# Nanobody variants against a bacterial carbohydrate-binding domain-containing protein

The surface this nanobody covers is mostly loops, which offer exposed backbone and hydrophobic side chains, together with strands bearing glutamates. It belongs to a bacterial carbohydrate-binding domain-containing protein.

Target sequence: MAIDGRLNEKAWKQAAWTDAFVDIEGDKKPLPLQETRVKMLWDNQYLYIAAQIEEEHIWAYQDQKDQIVYLENDFEVFIDPDGDTENYYELEINAINNTFDLFLPKTYRKGGRAQLKWDIKGLKSAVSVDGTVNDAKDKDKRWIVEIAIPFASLATEDVQPVMPADGSEWRINFSRVNWQHEVGQDGRYSRKRNTKTGKIIPEYNWVWSPQGIINMHYPEYWGKLLFRDESAGKAR

Starting nanobody: QLQLVESGGGLVQAGGSMRLSCAASGTITDYLMGWHRQAPGKQRELVAKIYDDQISYDDSVKGRFTISRDNTKNTVYLQMNSLKVEDTAVYYCAAFILANYSDAYWGQGTQVTVSS

Predicted starting complex, target first:
């Protein structure tokens, strides 16, 4: 499987898209202004994730390793390989293929502390853009994220990898952070500020499985990923 | 609302040292604390961050800058050694919550000017 940000392989064409993302707070908020959908596949080594992210203004300046990527628009993956709501992983990626990852032994609300130096060993990722990055003069269409996560990489010194087989079930969720933007006189994007207060207008959080609260760290509300032989991976 | 106040900036000659402090109005234990800087005409960039005992630096400052925190004083420090003219910027303290996408808190900034 080539990881190039293009979803033109036969296997990808046969994989089913998820439903479009909704607001993290579910029915309390309007439907997202811009659509996001995900496809998944797997083999004996990798979980493959593809995201199609509609976005009329694609911008990303955060290019330093381990930057806090959600301070700009990003796409995020949350994985609990055995579905027990503990020992789970987070990956964030922006439109220029910069990534941030962490491991959590348990949720923050249960006293968990993120291991920020944990990395997905052997991660393959690519982003393609239908439009232009950081050019405010045009209207873009979408960016496509393609990710391959080695199953063996979902491990720590203390946590063994969980290798899926036919019939395995994991917990997984996806999030998209979307900031309203403004463009300065220098032509650069920034997060939009409220003209009265000067504060950054809060982000949208568009997700595959709604959480009911603005917090992704409720794995009990994530979706379920069923692994089946002879078919593309499918979340529900 | 967490308030952050930076201090310790000023004028220093190249090769010199300076220590910045960031005093928080409340407990900082659960925050990812960071120092960012913004030079004239450039966007704000991450310099250093600290979360528990986990510390990281931008490559441009590794070996020269040291971030530390004192949770009993709700204070974060940035020790800057071997300063270069390129380090001239406004330095901002920031606090981020990893648990959700709620507010990042920023200080007002303190000017550091490195002269040759």
């Amino acid at each position: 499987m080539a990881i190039d940000g293009r979803l033109n392989e036969k296997a990808w064409k046969q994989a089913a898209w998820t439903d479009a993302f909704v607001d993290i707070e579910g029915d309390k908020k309007p439907l997202p202004l811009q659509e996001t959908r995900v496809k998944m596949l797997w083999d004996n080594q990798y979980l493959y994730i593809a995201a199609q992210i509609e976005e009329e203004h694609i911008w990303a300046y955060q290019d330093q390793k381990d930057q806090i990527v959600y301070l700009e628009n990003d796409f995020e993956v949350f994985i609990d390989p055995d579905g027990d709501t503990e020992n789970y992983y987070e990956l964030e990626i922006n439109a220029i293929n910069n990534t941030f990852d962490l491991f959590l032994p348990k949720t923050y609300r249960k006293g968990g502390r993120a291991q920020l130096k944990w990395d997905i060993k052997g991660l393959k990722s690519a982003v393609s853009v239908d439009g232009t990055v950081n050019d405010a003069k045009d209207k873009d269409k979408r960016w496509i994220v393609e990710i391959a996560i080695p199953f063996a990489s979902l491990a720590t010194e203390d946590v063994q990898p969980v290798m899926p087989a036919d019939g395995s079930e994991w917990r997984i969720n996806f999030s998209r952070v979307n900031w309203q933007h403004e463009v300065g006189q220098d032509g650069r994007y920034s997060r939009k500020r409220n003209t009265k207060t000067g504060k950054i207008i809060p982000e949208y959080n568009w997700v595959w499985s709604p959480q009911g609260i603005i917090n992704m760290h409720y794995p009990e509300y994530w979706g379920k990923l069923l692994f089946r032989d002879e078919s593309a991976g499918k979340a529900r | 609302q967490l308030q952050l106040v930076e201090s310790g900036g000023g004028l220093v000659q190249a090769g010199g040292s300076m220590r910045l402090s960031c005093a928080a109005s409340g407990t900082i234990t659960d925050y990812l604390m960071g120092w960012h800087r913004q030079a004239p005409g450039k966007q704000r960039e991450l310099v250093a961050k600290i979360y528990d005992d986990q510390i990281s630096y931008d490559d441009s400052v590794k070996g020269r800058f040291t971030i530390s925190r004192d949770n009993t004083k709700n204070t974060v420090y940035l020790q800057m050694n071997s300063l270069k003219v390129e380090d001239t910027a406004v330095y901002y303290c920031a606090a981020f919550i990893l648990a959700n996408y709620s507010d990042a808190y920023w200080g007002q900034g303190t000017q550091v000017t490195v002269s040759s």

All structures, and all verdicts on whether binding rises, falls or holds, are computed rather than measured. Each round is compared with the baseline, the best design so far. Numbering is sequential along each chain, not by an antibody scheme.

## Round 1: Q54S

Binder Gln54, in CDR2, hydrogen-bonds to the backbone of target Ala114 and Leu116 and lies against Gln115 and Leu116. With serine, predicted binding is greatly reduced. No reliable complex emerges; serine may be too short to reach that backbone.

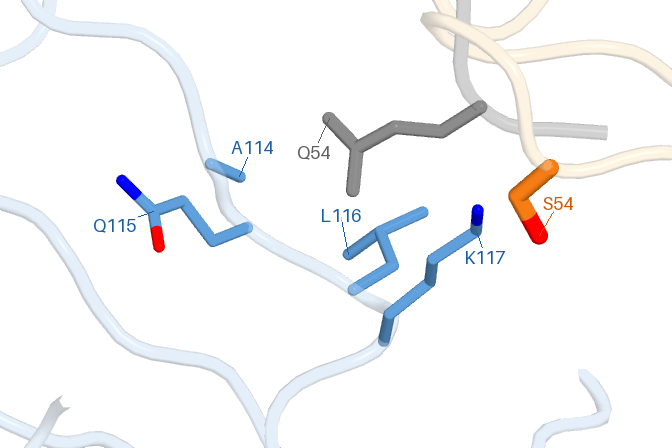
Q54S beside target Ala114 to Lys117, with the old side chain gray, the new one orange and target residues blue. In every panel, a dashed line is a polar contact in that particular model; some don't hold up in repeat predictions, and the text doesn't count them.

## Round 2: L98W

In CDR3, binder Leu98 rests against target Tyr108 and Leu116. Tryptophan is predicted to destabilize the complex severely. The variant cannot be placed with confidence, so crowding by the large ring is only a plausible explanation.

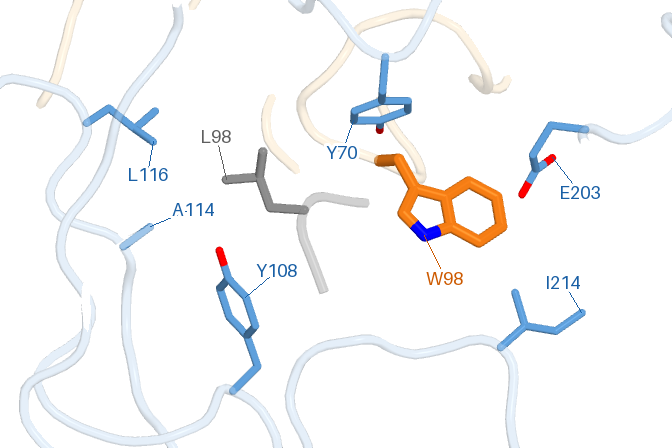
L98W laid onto the earlier design's pose, near target Tyr70, Tyr108 and Leu116.

## Round 3: D52Y

Binder Asp52, in CDR2, forms a salt bridge with target Arg113. Tyrosine is predicted to improve binding, and D52Y enters the baseline.

The ring packs against Arg113, which also loses its polar links to binder Thr29 and Asp30. An aromatic face may suit this arginine better than ion pairs that must compete with water.

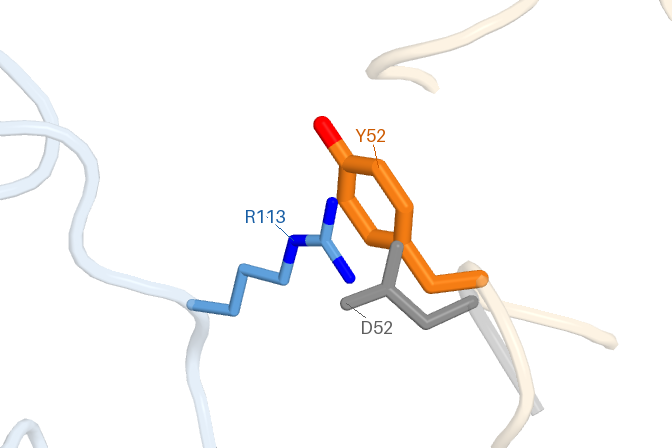
D52Y beside target Arg113.

## Round 4: I55T/I97N

Binder Ile55, in CDR2, grazes target Lys117, while Ile97, in CDR3, hydrogen-bonds through its backbone to target Tyr70. The predicted effect is positive, and both substitutions are kept.

Thr55 makes a backbone hydrogen bond to Lys117, whereas Asn97 only brushes Tyr70. Binder Tyr101 gains hydrogen bonds to target Glu90 and Glu92, though binder Asp103 loses a salt bridge with target Arg191. CDR3 may settle more favorably, but neither substitution can be credited alone.

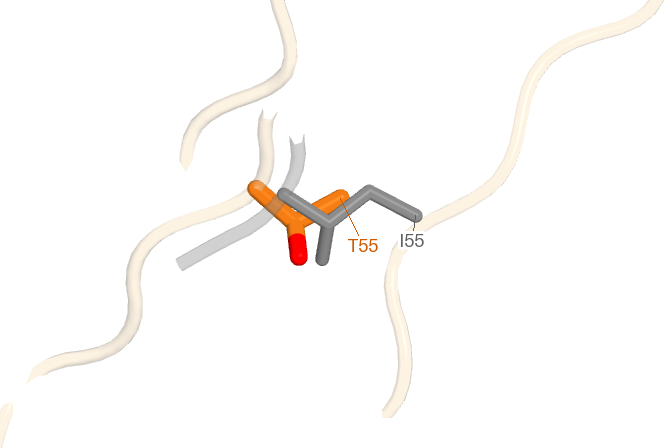
I55T, with no target residue close enough to be drawn.

## Round 5: Y52Q/D58L

In CDR2, binder Tyr52 lies against target Arg113, and Asp58 hydrogen-bonds to target Gln64. Predicted binding is essentially unchanged, so the baseline stays.

Gln52 still packs against Arg113, while Leu58 scarcely reaches Gln64. Unless the effects cancel, neither the ring nor that hydrogen bond seems essential.

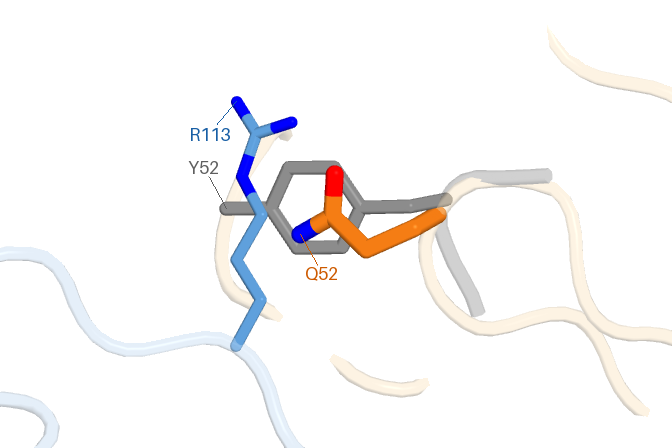
Y52Q beside target Arg113.

## Round 6: Q54E/Y101P

Binder Gln54 bonds to the backbone of target Ala114 and Leu116. Tyr101, in CDR3, sits against target Tyr70, Glu76, Val177 and Trp179 and hydrogen-bonds to Glu76, Glu90 and Glu92. The pair is predicted to impair binding and is dropped.

Glu54 still finds target backbone, at Leu116 and Lys117, but Pro101 retains only Tyr70. Losing the tyrosine is the likelier cause, though the new charge may contribute.

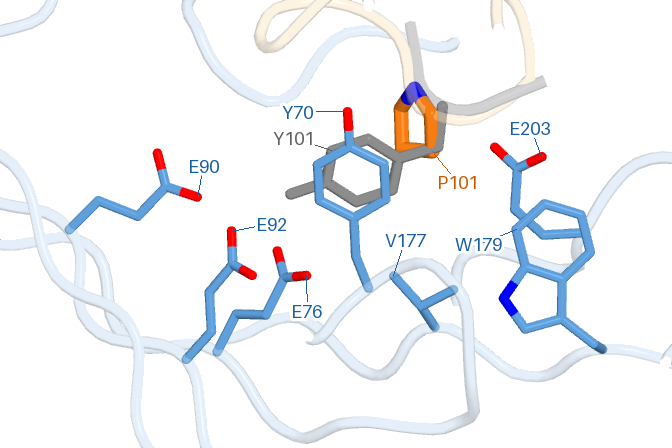
Y101P among target Tyr70, Glu76, Glu90, Glu92, Val177 and Trp179.

## Round 7: A99Q/N100Y

In CDR3, binder Ala99 touches target Tyr108, and Asn100 has no lasting partner. Together the substitutions are predicted to stabilize the complex, and both join the baseline.

Gln99 keeps the Tyr108 contact, both new residues hydrogen-bond to target Asn215, and Tyr100 also packs against it. The longer side chains probably help by reaching this asparagine, whose amide can both donate and accept hydrogen bonds. Binder Thr55 loses its bond to target Lys117.

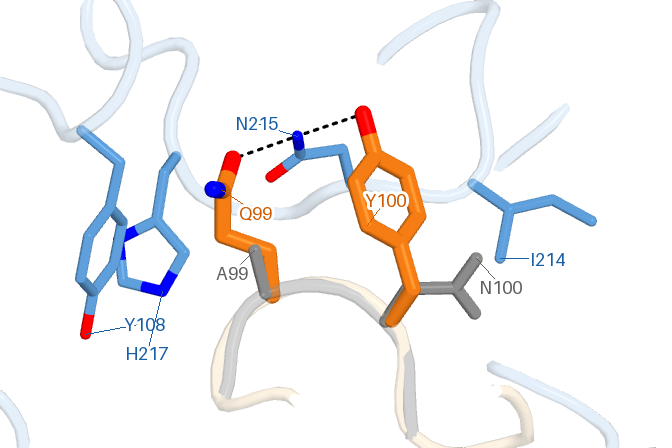
A99Q/N100Y near target Tyr108, Ile214, Asn215 and His217.

## Round 8: F96I/S102V

Binder Phe96 covers target Ile68 and Leu71, and Ser102, also in CDR3, touches target Pro202. The predicted effect is strongly negative, and the baseline stands.

Ile96 keeps the same partners, but Val102 leaves Pro202. Hydrogen bonds from binder Tyr100 to target Asn215 and from binder Tyr101 to target Glu92 disappear. The β-branched replacements may distort the loop.

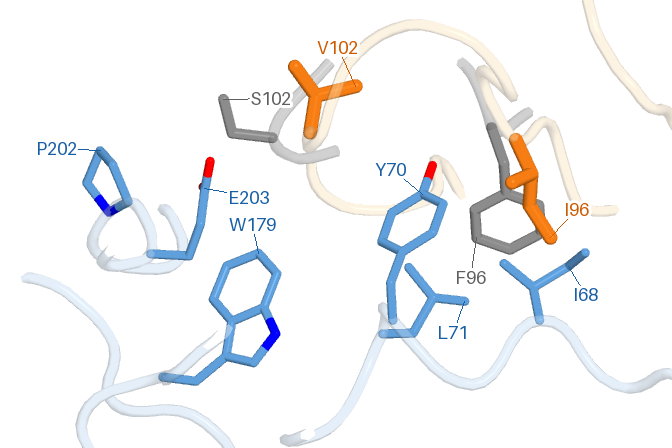
F96I/S102V near target Ile68, Tyr70, Leu71 and Pro202.

## Round 9: L32F/Y51F

Binder Leu32, in CDR1, contacts target Ile68. Tyr51, in CDR2, lies along target Arg113, Ala114 and Leu116 and bonds to the Ala114 backbone. Predicted binding is sharply reduced, so neither substitution is kept.

Phe51, lacking the hydroxyl, loses that bond and also the Arg113 contact, while Phe32 extends to Leu116. The missing hydroxyl, the added bulk or both could be responsible.

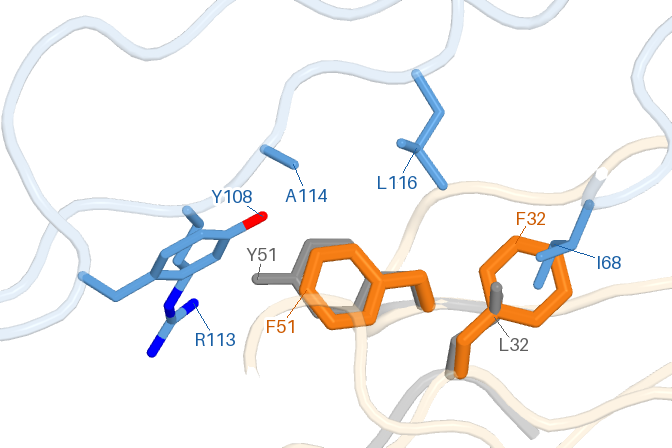
L32F/Y51F near target Ile68, Arg113, Ala114 and Leu116.

## Round 10: K49L/T55A

In CDR2, binder Lys49 hydrogen-bonds to the backbone of target Asp66, and Thr55 skims target Lys117. The predicted effect is about neutral, leaving the baseline in place.

Leu49 packs against target Ile68, perhaps offsetting the lost bond, and Ala55 remains peripheral. Binder Tyr51 also loses its bond to target Ala114, suggesting that this bond alone does not explain round 9.

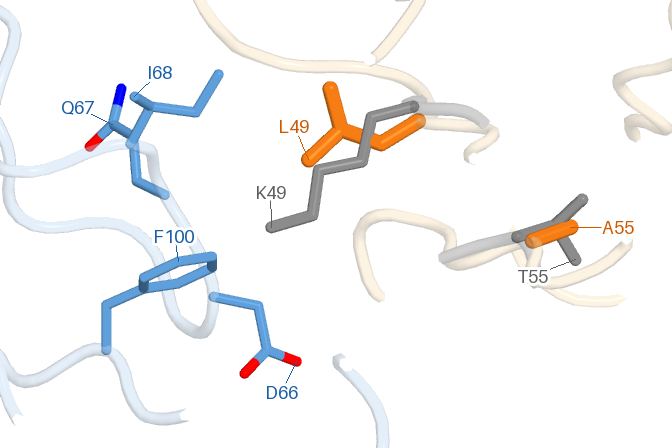
K49L/T55A with target Asp66, Gln67, Ile68 and Phe100.

## Round 11: Y51W/F96V

Binder Tyr51 meets target Arg113, Ala114 and Leu116, while Phe96 spans target Ile68 and Leu71. This combination is predicted to impair binding greatly and is set aside.

Trp51 preserves the Ala114 backbone bond but trades Arg113 for target Tyr108, and Val96 no longer reaches Leu71. Excess volume at one site or too little at the other may spoil the fit.

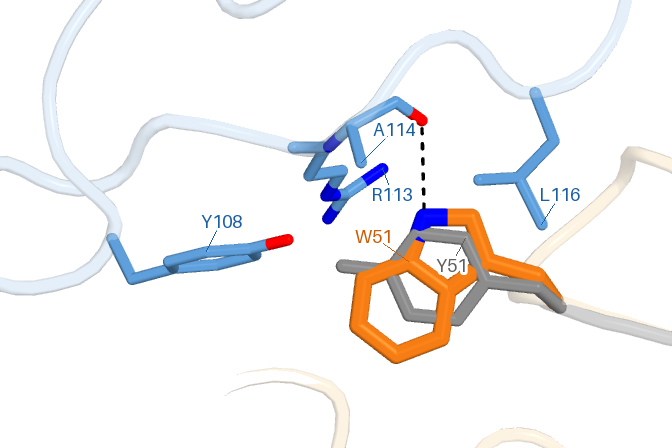
Y51W near target Tyr108, Arg113, Ala114 and Leu116.

## Round 12: N97W/Y100S

In this baseline, the backbone of binder Asn97 bonds to target Tyr70, and Tyr100 both packs against and bonds to target Asn215. Predicted binding is reduced, and the baseline holds.

Trp97 keeps the backbone bond. Ser100 still touches Asn215, but neither it nor binder Gln99 hydrogen-bonds there, and binder Tyr101 loses its bond to target Glu92. This thinner polar network may explain the decline.

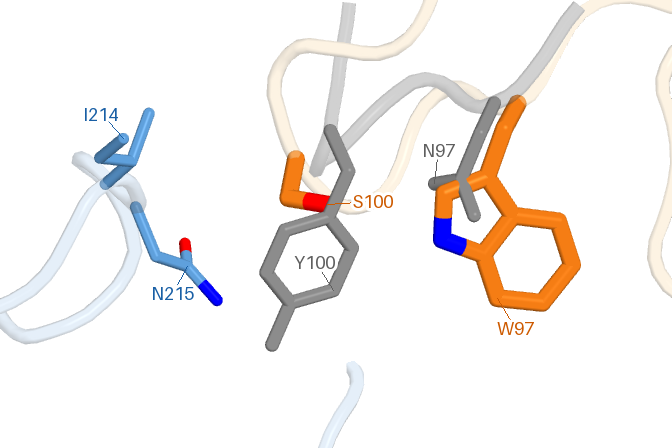
N97W/Y100S with target Ile214 and Asn215.

## Round 13: Y52E/Y101V

Binder Tyr52 leans on target Arg113, and Tyr101 hydrogen-bonds to target Glu76 and Glu92. The substitutions are predicted to destabilize the complex and are not carried forward.

Glu52 forms a salt bridge with Arg113. Val101 touches target Tyr70, Trp179 and Glu203 but has no hydroxyl to offer, a loss the new ion pair apparently cannot repay.

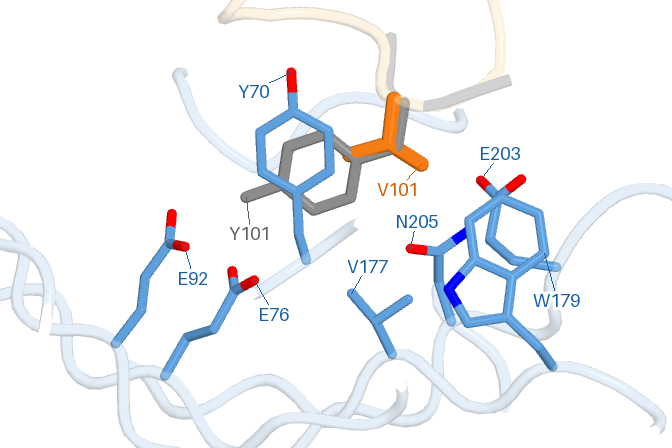
Y101V among target Tyr70, Glu76, Glu92, Trp179 and Glu203.

## Round 14: F96M/Y101F

Binder Phe96 rests on target Ile68 and Leu71, while Tyr101 bonds to target Glu76 and Glu92. The predicted effect is negative, so the baseline is retained.

Met96 keeps only Leu71. Phe101 packs against target Glu76, Val177 and Met216 without hydrogen bonds. This suggests that the hydroxyl matters, although F96M confounds the comparison.

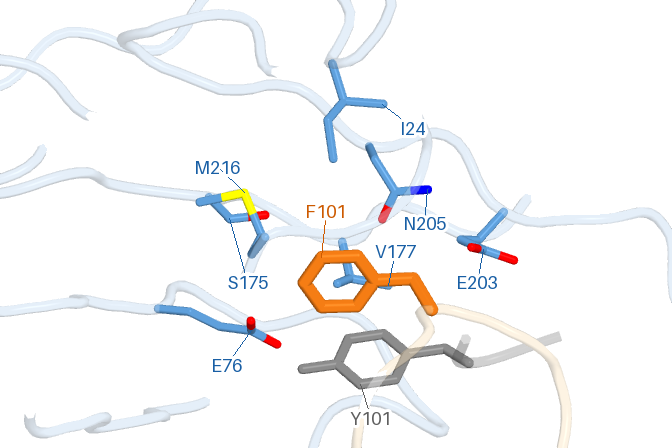
Y101F near target Glu76, Val177 and Met216.

## Round 15: Q99A/Y101P

Binder Gln99 contacts target Tyr108 and bonds to Asn215, and Tyr101 engages the target's strand glutamates. Predicted binding is reduced, and the pair is discarded.

Ala99 keeps Tyr108 but loses Asn215, while Pro101 touches just target Tyr70 and Glu203. Contacts gained by neighboring residues seem insufficient to replace the lost hydrogen bonds.

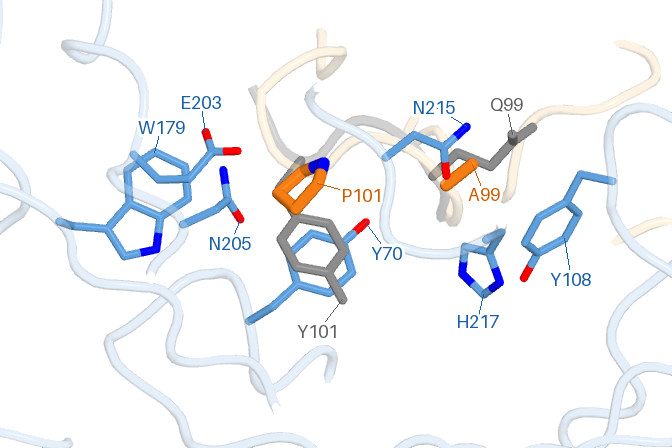
Q99A/Y101P near target Tyr70, Tyr108, Glu203 and Asn215.

## The resulting design

The best design overall comes from round 7 and carries D52Y/I55T/I97N/A99Q/N100Y. Its predicted binding is greatly improved over the start, and its interface is modelled with confidence.

Final nanobody: QLQLVESGGGLVQAGGSMRLSCAASGTITDYLMGWHRQAPGKQRELVAKIYYDQTSYDDSVKGRFTISRDNTKNTVYLQMNSLKVEDTAVYYCAAFNLQYYSDAYWGQGTQVTVSS

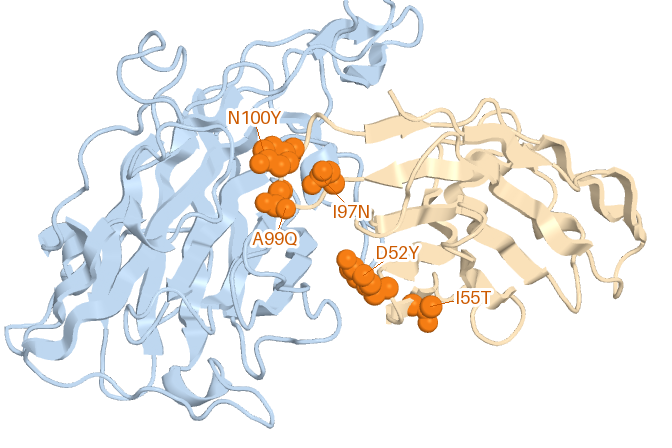
The final complex, with the target pale blue, the binder pale orange and side chains that differ from the start as orange spheres.

## What this target wants from a binder

In CDR3, the predictions favor Tyr101, with a ring for packing and a hydroxyl for target Glu76 and Glu92. They also favor Phe96 across hydrophobic target Ile68 and Leu71, and long hydrogen-bonding side chains at 99 and 100 for target Asn215. In CDR2, they favor Tyr51 and Gln54 along the target loop at Ala114 to Leu116, and a neutral residue at 52 that packs against target Arg113. Most of these preferences are inferred from paired substitutions.

Binder positions 49, 55 and 58 appear more tolerant. The predictions argue against serine at 54, tryptophan at 98, smaller aliphatic residues at 96, and giving up the tyrosine at 51 or 101.